Side-chain requirements of a nanobody interface with an ArsR family-like protein

The starting design is a nanobody whose three binding loops lie against a largely helical surface of its target, an ArsR family-like transcriptional regulator. All structures and changes in binding described here are computed predictions, with no measurement to confirm them.

Target sequence: MAKRASAASATESDEVFELAAEVFRVMAAPMRLKIISSLCQGEKNVSQLLEEIDTTQPNMSQHLNTLYQAGVLGRRREGVQIYYRIINDRVVTLCRAVCTQIAIEADSR

Starting nanobody, numbered sequentially along the chain: QLQLVESGGGLVQAGGSMRLSCAASRNTENWVTGWHRQAPGKQRELVAKILYGFTKYADSVKGRFTISRDNTKNTVYLQMNSLKVEDTAVYYCAAKDLVRNKEYWGQGTQVTVSS

Predicted starting complex, target first:
Amino acid sequence: MAKRASAASATESDEVFELAAEVFRVMAAPMRLKIISSLCQGEKNVSQLLEEIDTTQPNMSQHLNTLYQAGVLGRRREGVQIYYRIINDRVVTLCRAVCTQIAIEADSR
Amino acid sequence: QLQLVESGGGLVQAGGSMRLSCAASRNTENWVTGWHRQAPGKQRELVAKILYGFTKYADSVKGRFTISRDNTKNTVYLQMNSLKVEDTAVYYCAAKDLVRNKEYWGQGTQVTVSS
């Protein structure tokens, strides 16, 4: 609300596009798109994600933290395990739209 | 591990209709799922595929065949209308897990269209 008063140096439409660009930056990694797609099936811990996604545990943990800090994933502790789940449905919708279009148009890939 | 079981094939007259079913042993909603067919002496070819609400059809079946999915039954359907003798083939269900990059196939079901 208060930012409308400073329109002389920037437009409100620029703010919308800056925030949207940040969402796309968080999503702009093949590994993070795979993690989002896997978690659409339900919450998983790191071991379960590593069973599906070929990468190292430190790399997986780094991507999970990036998604968590950006508000895409939530997490809960169950004993010594940490389970991640998707909490931002808009990011899921965007990921599905793009990945589905590409996958459906691919011939043998 | 995923198991796919096709059903609904058989003999049908040209101009007729038939519906194939592919039951999956678990939820394949986020998998590219669809149908391929192989006629005698020909290479296997895509017929139709679906992911969420998006579909793609081979040109030879467009307008005649419809793919659909019932996620509550983990089942994908192929409705085949206005069948031609050229549609005679073994029809295979396939599903691809994009995350694991792994593809699963059913055993196939014979569709025979007689003139």

In CDR1, N30 hydrogen-bonds to target Q41 and the S37 backbone. In CDR2, L51, Y52 and F54 cover the target helix bearing R96, T100 and I104, while K49 and K56 bond to the backbone near its end and K56 pairs with target D107. In CDR3, V99 rests against target S37, E52 and I53, and R100 forms a salt bridge with E52. Each step modifies the baseline, the best design so far, and its substitutions carry forward only if they improve on it.

The first step, R100K/E103R, is predicted to leave stability about unchanged. Lysine still touches target E52 but loses the salt bridge, while the new R103 forms one with target D107. The loss and gain may offset each other.

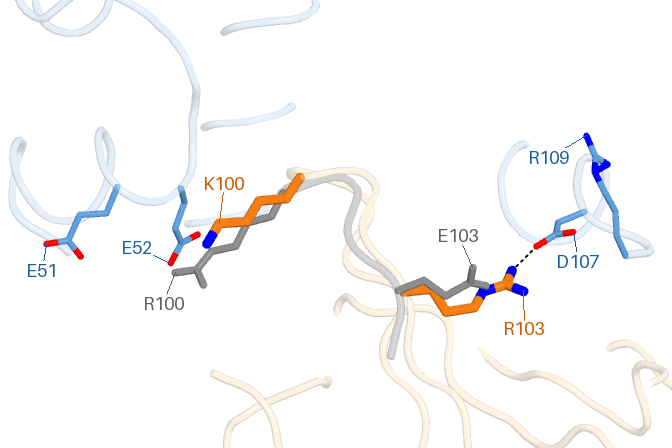
R100K/E103R near target E52 and D107, with old side chains gray, new ones orange and target residues blue. Only one of the repeated predictions is pictured each time, with dashes for its possible hydrogen bonds; the description keeps to bonds found in a majority of the models.

N30F/K96L/E103R is predicted to stabilize the complex and becomes the baseline. Phenylalanine trades the asparagine's hydrogen bonds for packing against target C40, Q41 and R96. Binder L96 has no steady partner, R103 grazes target S108, and K49 gains a hydrogen bond to that serine. The ring's broader contact is a plausible cause, though the three effects cannot be separated.

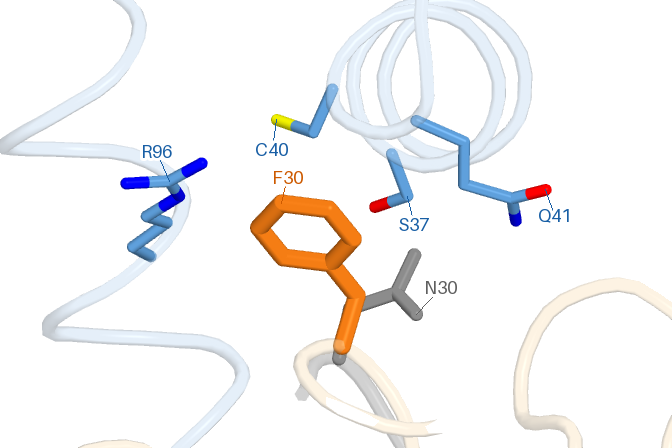
N30F beside target S37, C40, Q41 and R96.

R100L is predicted to destabilize the complex severely. The variant cannot be placed reliably on the target. Leucine cannot reproduce arginine's salt bridge to target E52, which suggests that this acidic site needs a positive partner.

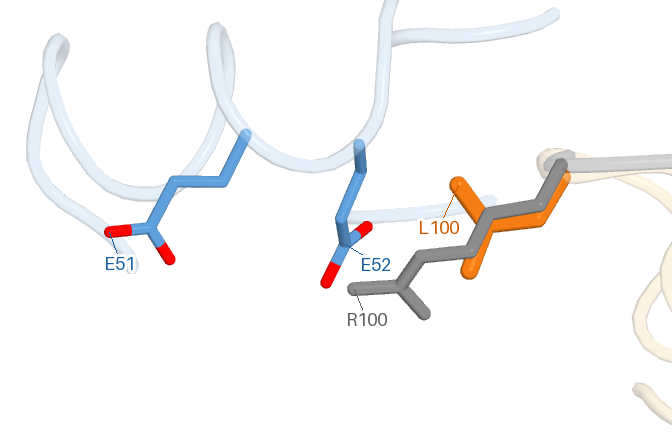
R100L beside target E51 and E52.

For L51F/R103G, the prediction is strong destabilization, with no dependable binding geometry. L51 lay against target T100 and I104, whereas R103 only brushed S108. A ring may crowd the helix, or glycine may loosen CDR3.

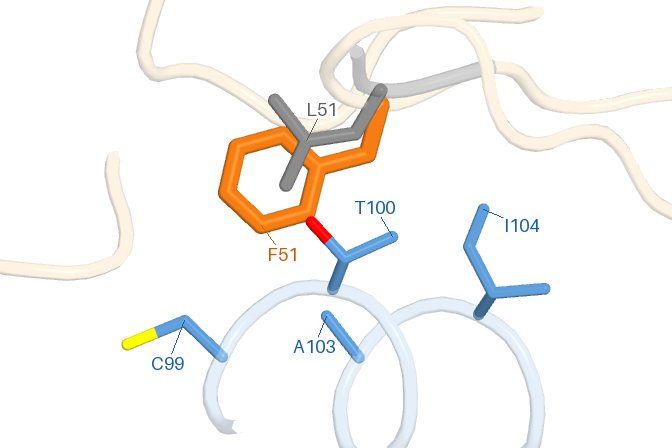
L51F among target C99, T100, A103 and I104.

V32F is predicted to destabilize the complex greatly, leaving its arrangement uncertain. Valine scarcely reaches target A103, so lost contact explains little. There may simply be no room for a ring.

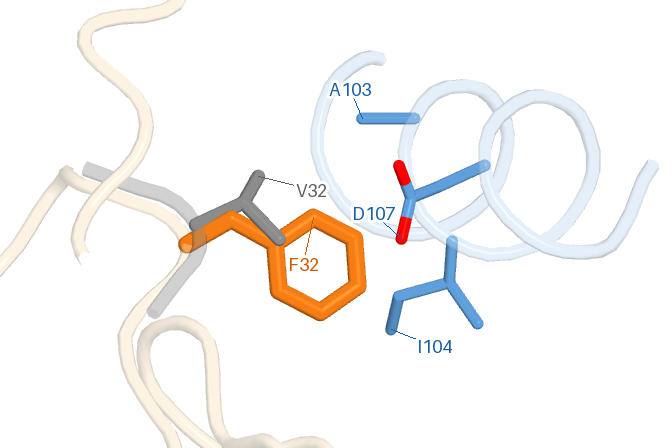
V32F near target A103, I104 and D107.

R26Q/W31M is predicted to stabilize the complex, and both substitutions enter the baseline. The old side chains only skimmed target Q41, and neither replacement touches the target steadily. Binder F30, L98 and V99 also lose packing with target C40, A103 and E52, respectively. The contacts do not explain the gain.

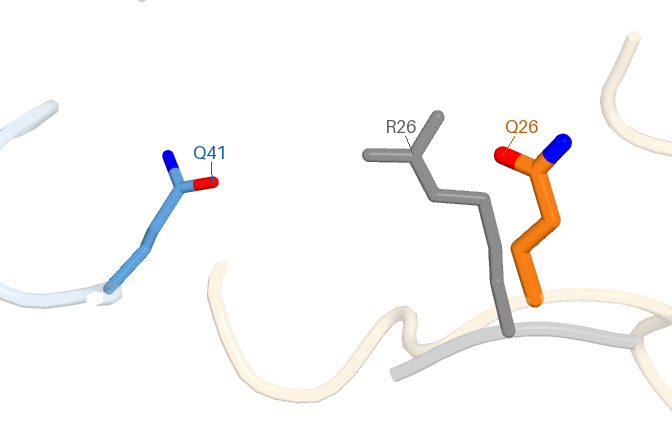
R26Q near target Q41.

With F30Y/K49E/V99E, a large destabilization is predicted, and no reliable structure emerges. F30 had met target Q41, K49 had donated hydrogen bonds to the target backbone at A103, I104 and A106, and V99 had touched target S37 and I53. Glutamate cannot donate those bonds, and either new carboxylate might be repelled by nearby target acids, D107 or E52.

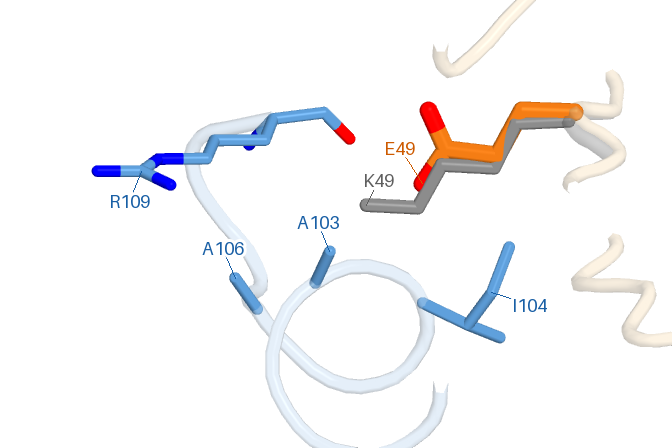
K49E, laid onto the earlier design's pose, with target A103, I104, A106 and R109.

K49V/K56I/V99Q is likewise predicted to destabilize the complex severely, without a trustworthy placement. Both lysines had lain along target I104 and bonded to the adjacent backbone. Valine and isoleucine lack the amino group for this, while glutamine brings a polar group to target I53. Any of these changes could contribute.

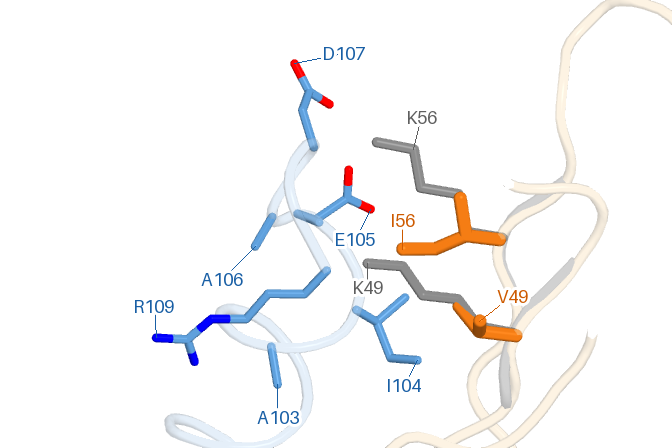
K49V/K56I, laid onto the earlier design's pose, with target I104, E105, A106 and D107.

F54V is predicted to stabilize the complex and is carried forward. Phenylalanine contacted target T100, whereas valine meets both T100 and I104. The compact, branched side chain seems to fit better between these successive turns of the helix.

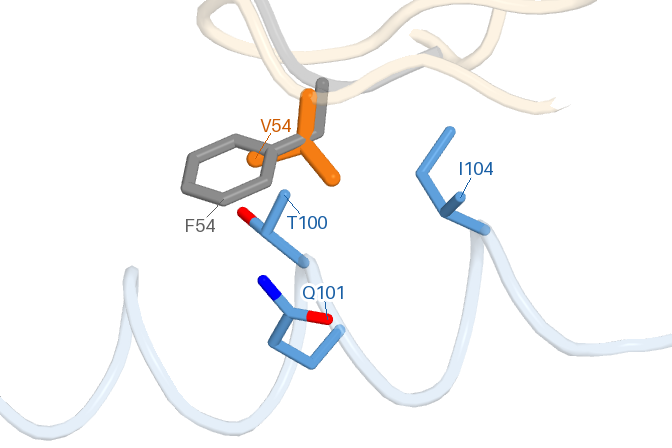
F54V against target T100, Q101 and I104.

The step F30N/R103Y is predicted to destabilize the complex. Asparagine recovers its hydrogen bonds to target S37 and Q41 but gives up contact with C40. Tyrosine bonds to and lies against target S108, where arginine had leaned on R109. Added hydrogen bonds need not compensate for lost packing, perhaps because polar groups must shed water to form them.

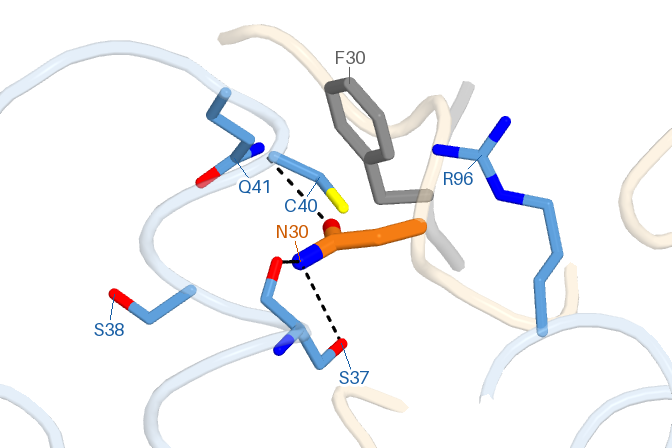
F30N beside target S37, C40 and Q41.

Strong destabilization is predicted for L51K/Y52Q/V54F. Lysine keeps the leucine's contacts and hydrogen-bonds to target T100, but brings a charge against nonpolar I104. Glutamine largely loses the tyrosine's hold on target R96, and phenylalanine, though touching T100 and I104, reverses a favorable substitution. The cost may be shared among them.

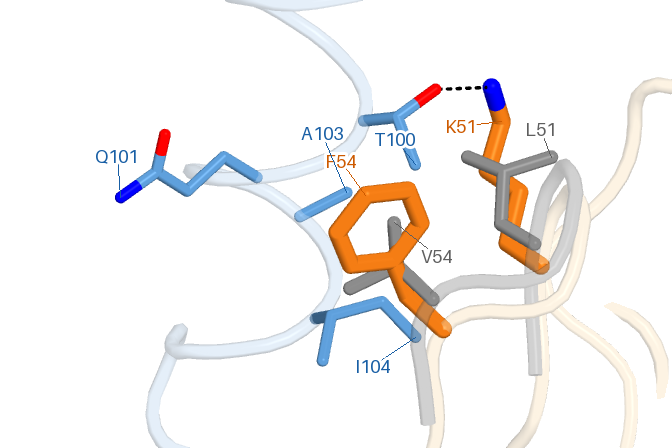
L51K/V54F against target T100, Q101, A103 and I104.

K49W/L96Q is predicted to destabilize the complex greatly. Tryptophan touches and bonds to target D107, but the lysine's bonds to the backbone of I104, A106 and R109 disappear. Binder position 96 also loses target R109, and L51 loses I104. The bulky indole probably disturbs its neighbors as well as removing an anchor.

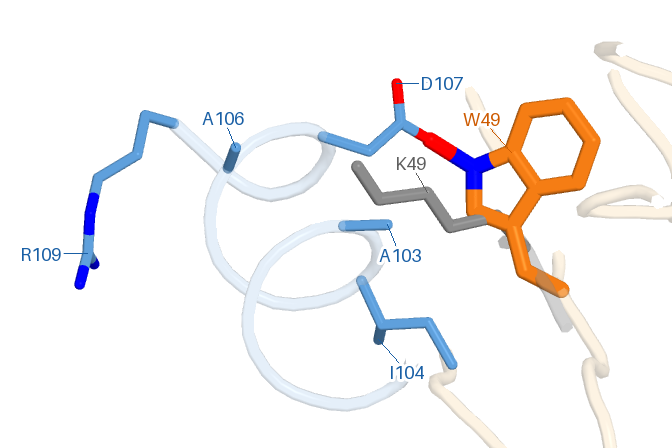
K49W among target I104, A106, D107 and R109.

L51I brings a large predicted destabilization. Isoleucine retains contact with target I104 but no longer reaches T100. Since the two side chains are isomers, shape is the likely reason: branching next to the backbone appears to keep this residue from spanning both partners.

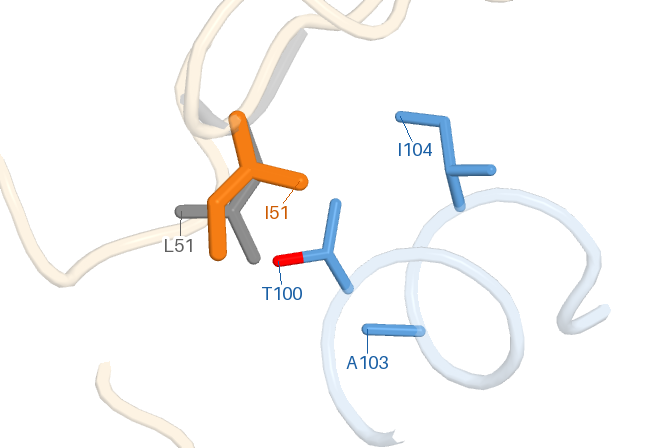
L51I against target T100, A103 and I104.

Y52R is predicted to destabilize the complex sharply. Arginine still lies against target R96, but now sets one positive charge beside another. Repulsion probably replaces the favorable contact that an aromatic ring can make with arginine.

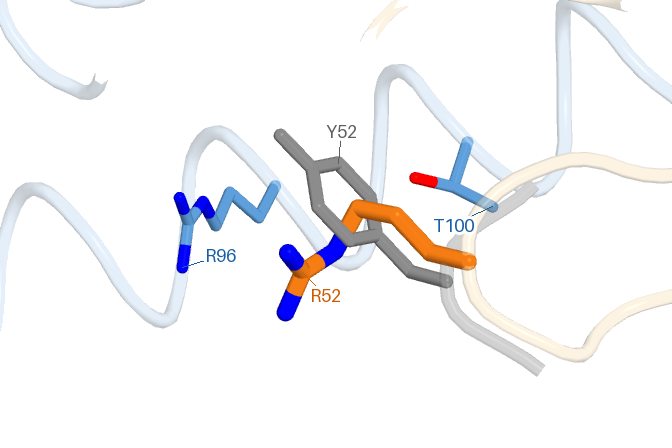
Y52R beside target R96 and T100.

K56R has essentially no predicted effect on stability, so lysine stays. Arginine preserves the contact with target I104 and the salt bridge to D107, adding packing against E105 and backbone bonds to E105 and A106. The long, positive side chain common to both may already supply what matters.

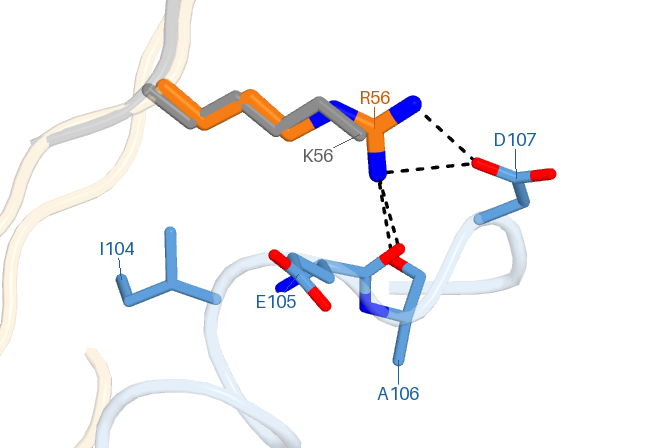
K56R with target I104, E105, A106 and D107.

L51F, taken alone, is predicted to destabilize the complex. The ring keeps target T100 and I104 and also reaches A103, yet the wider contact apparently comes with a poorer fit. The penalty is milder than for L51F/R103G, although the baseline also differs.

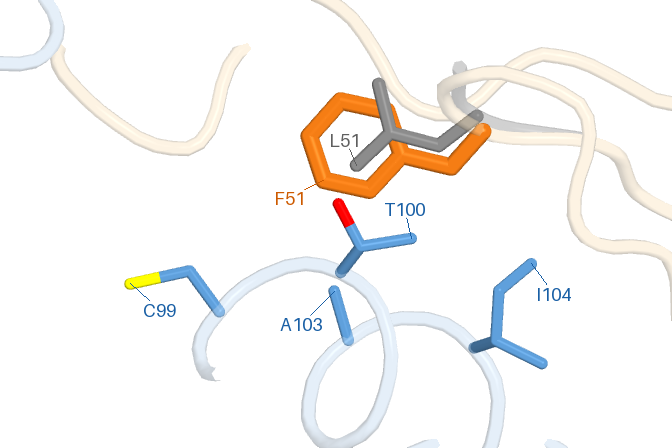
L51F against target C99, T100, A103 and I104.

Destabilization is also predicted for F30D/R100K. Aspartate touches target Q41 but not C40, and lysine again fails to form the salt bridge with target E52. Unlike in the first step, no new salt bridge appears that might offset the losses.

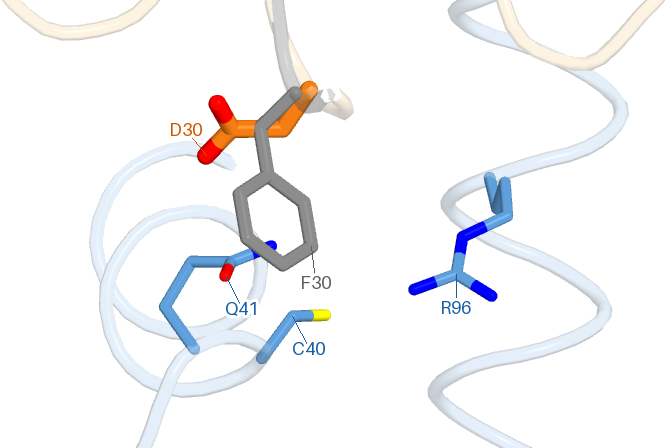
F30D beside target C40, Q41 and R96.

Y52R/V99I/R100K is predicted to destabilize the complex. Like charges again meet at target R96, and the salt bridge to E52 is lost. Isoleucine, however, extends the valine's contacts to target S38 and E52. Because the penalty is smaller than for Y52R alone, V99I may help, but its effect is not isolated.

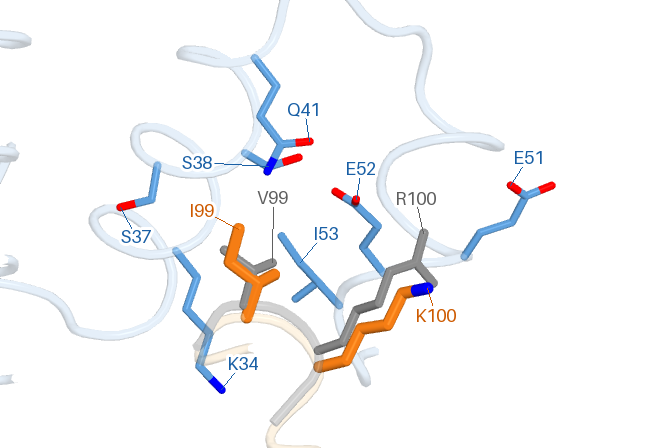
V99I/R100K near target S37, S38, E52 and I53.

For L98W/V99N, the predicted destabilization is severe. Tryptophan, like leucine, hardly reaches target A103, while asparagine exchanges packing on target S37 and I53 for a hydrogen bond to S37. Lost nonpolar contact is a likely cause, though tryptophan could also strain the loop.

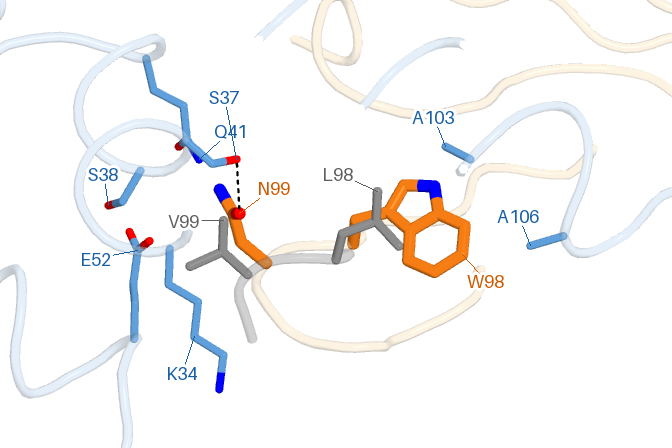
L98W/V99N near target S37, S38, E52 and A103.

The best design of the series carries R26Q/N30F/W31M/F54V/K96L/E103R. It is predicted to form a far more stable complex than the starting design, and its interface is modelled with confidence.

Final sequence: QLQLVESGGGLVQAGGSMRLSCAASQNTEFMVTGWHRQAPGKQRELVAKILYGVTKYADSVKGRFTISRDNTKNTVYLQMNSLKVEDTAVYYCAALDLVRNKRYWGQGTQVTVSS

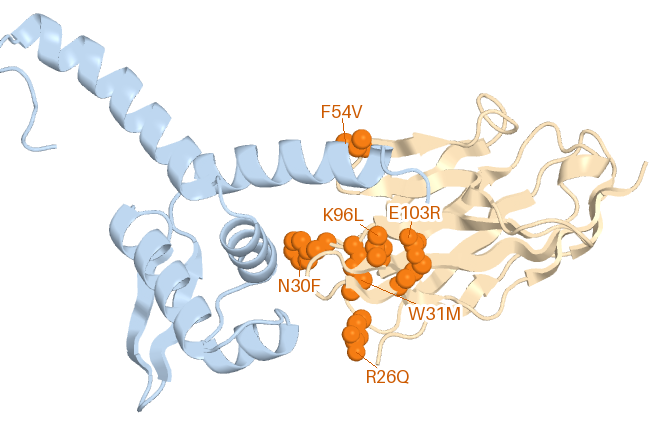
The final complex, with the target pale blue, the binder pale orange and side chains that differ from the start as orange spheres.

The predictions favor a binder whose CDR2 closely fits the helix at target T100 and I104, with leucine at binder position 51, a compact valine at 54, and tyrosine at 52 against target R96. Where that helix ends, they favor lysine at binder 49 to bond with the backbone, and lysine or arginine at 56 to pair with target D107. Elsewhere, the preferred binder residues are phenylalanine at 30 over target C40 and Q41, an aliphatic side chain at 99 against S37 and I53, and arginine at 100 opposite E52. Binder L96 and R103 add contact with target R109, of uncertain individual value.

The predictions disfavor a ring at binder position 32, a reshaped side chain at 51, a positive charge at 52 and loss of charge at 100. Replacing K49, or placing polar residues at 30 or 99, also fares poorly, though only tested in combination. On this surface, matching shape and charge appears to matter more than adding contacts.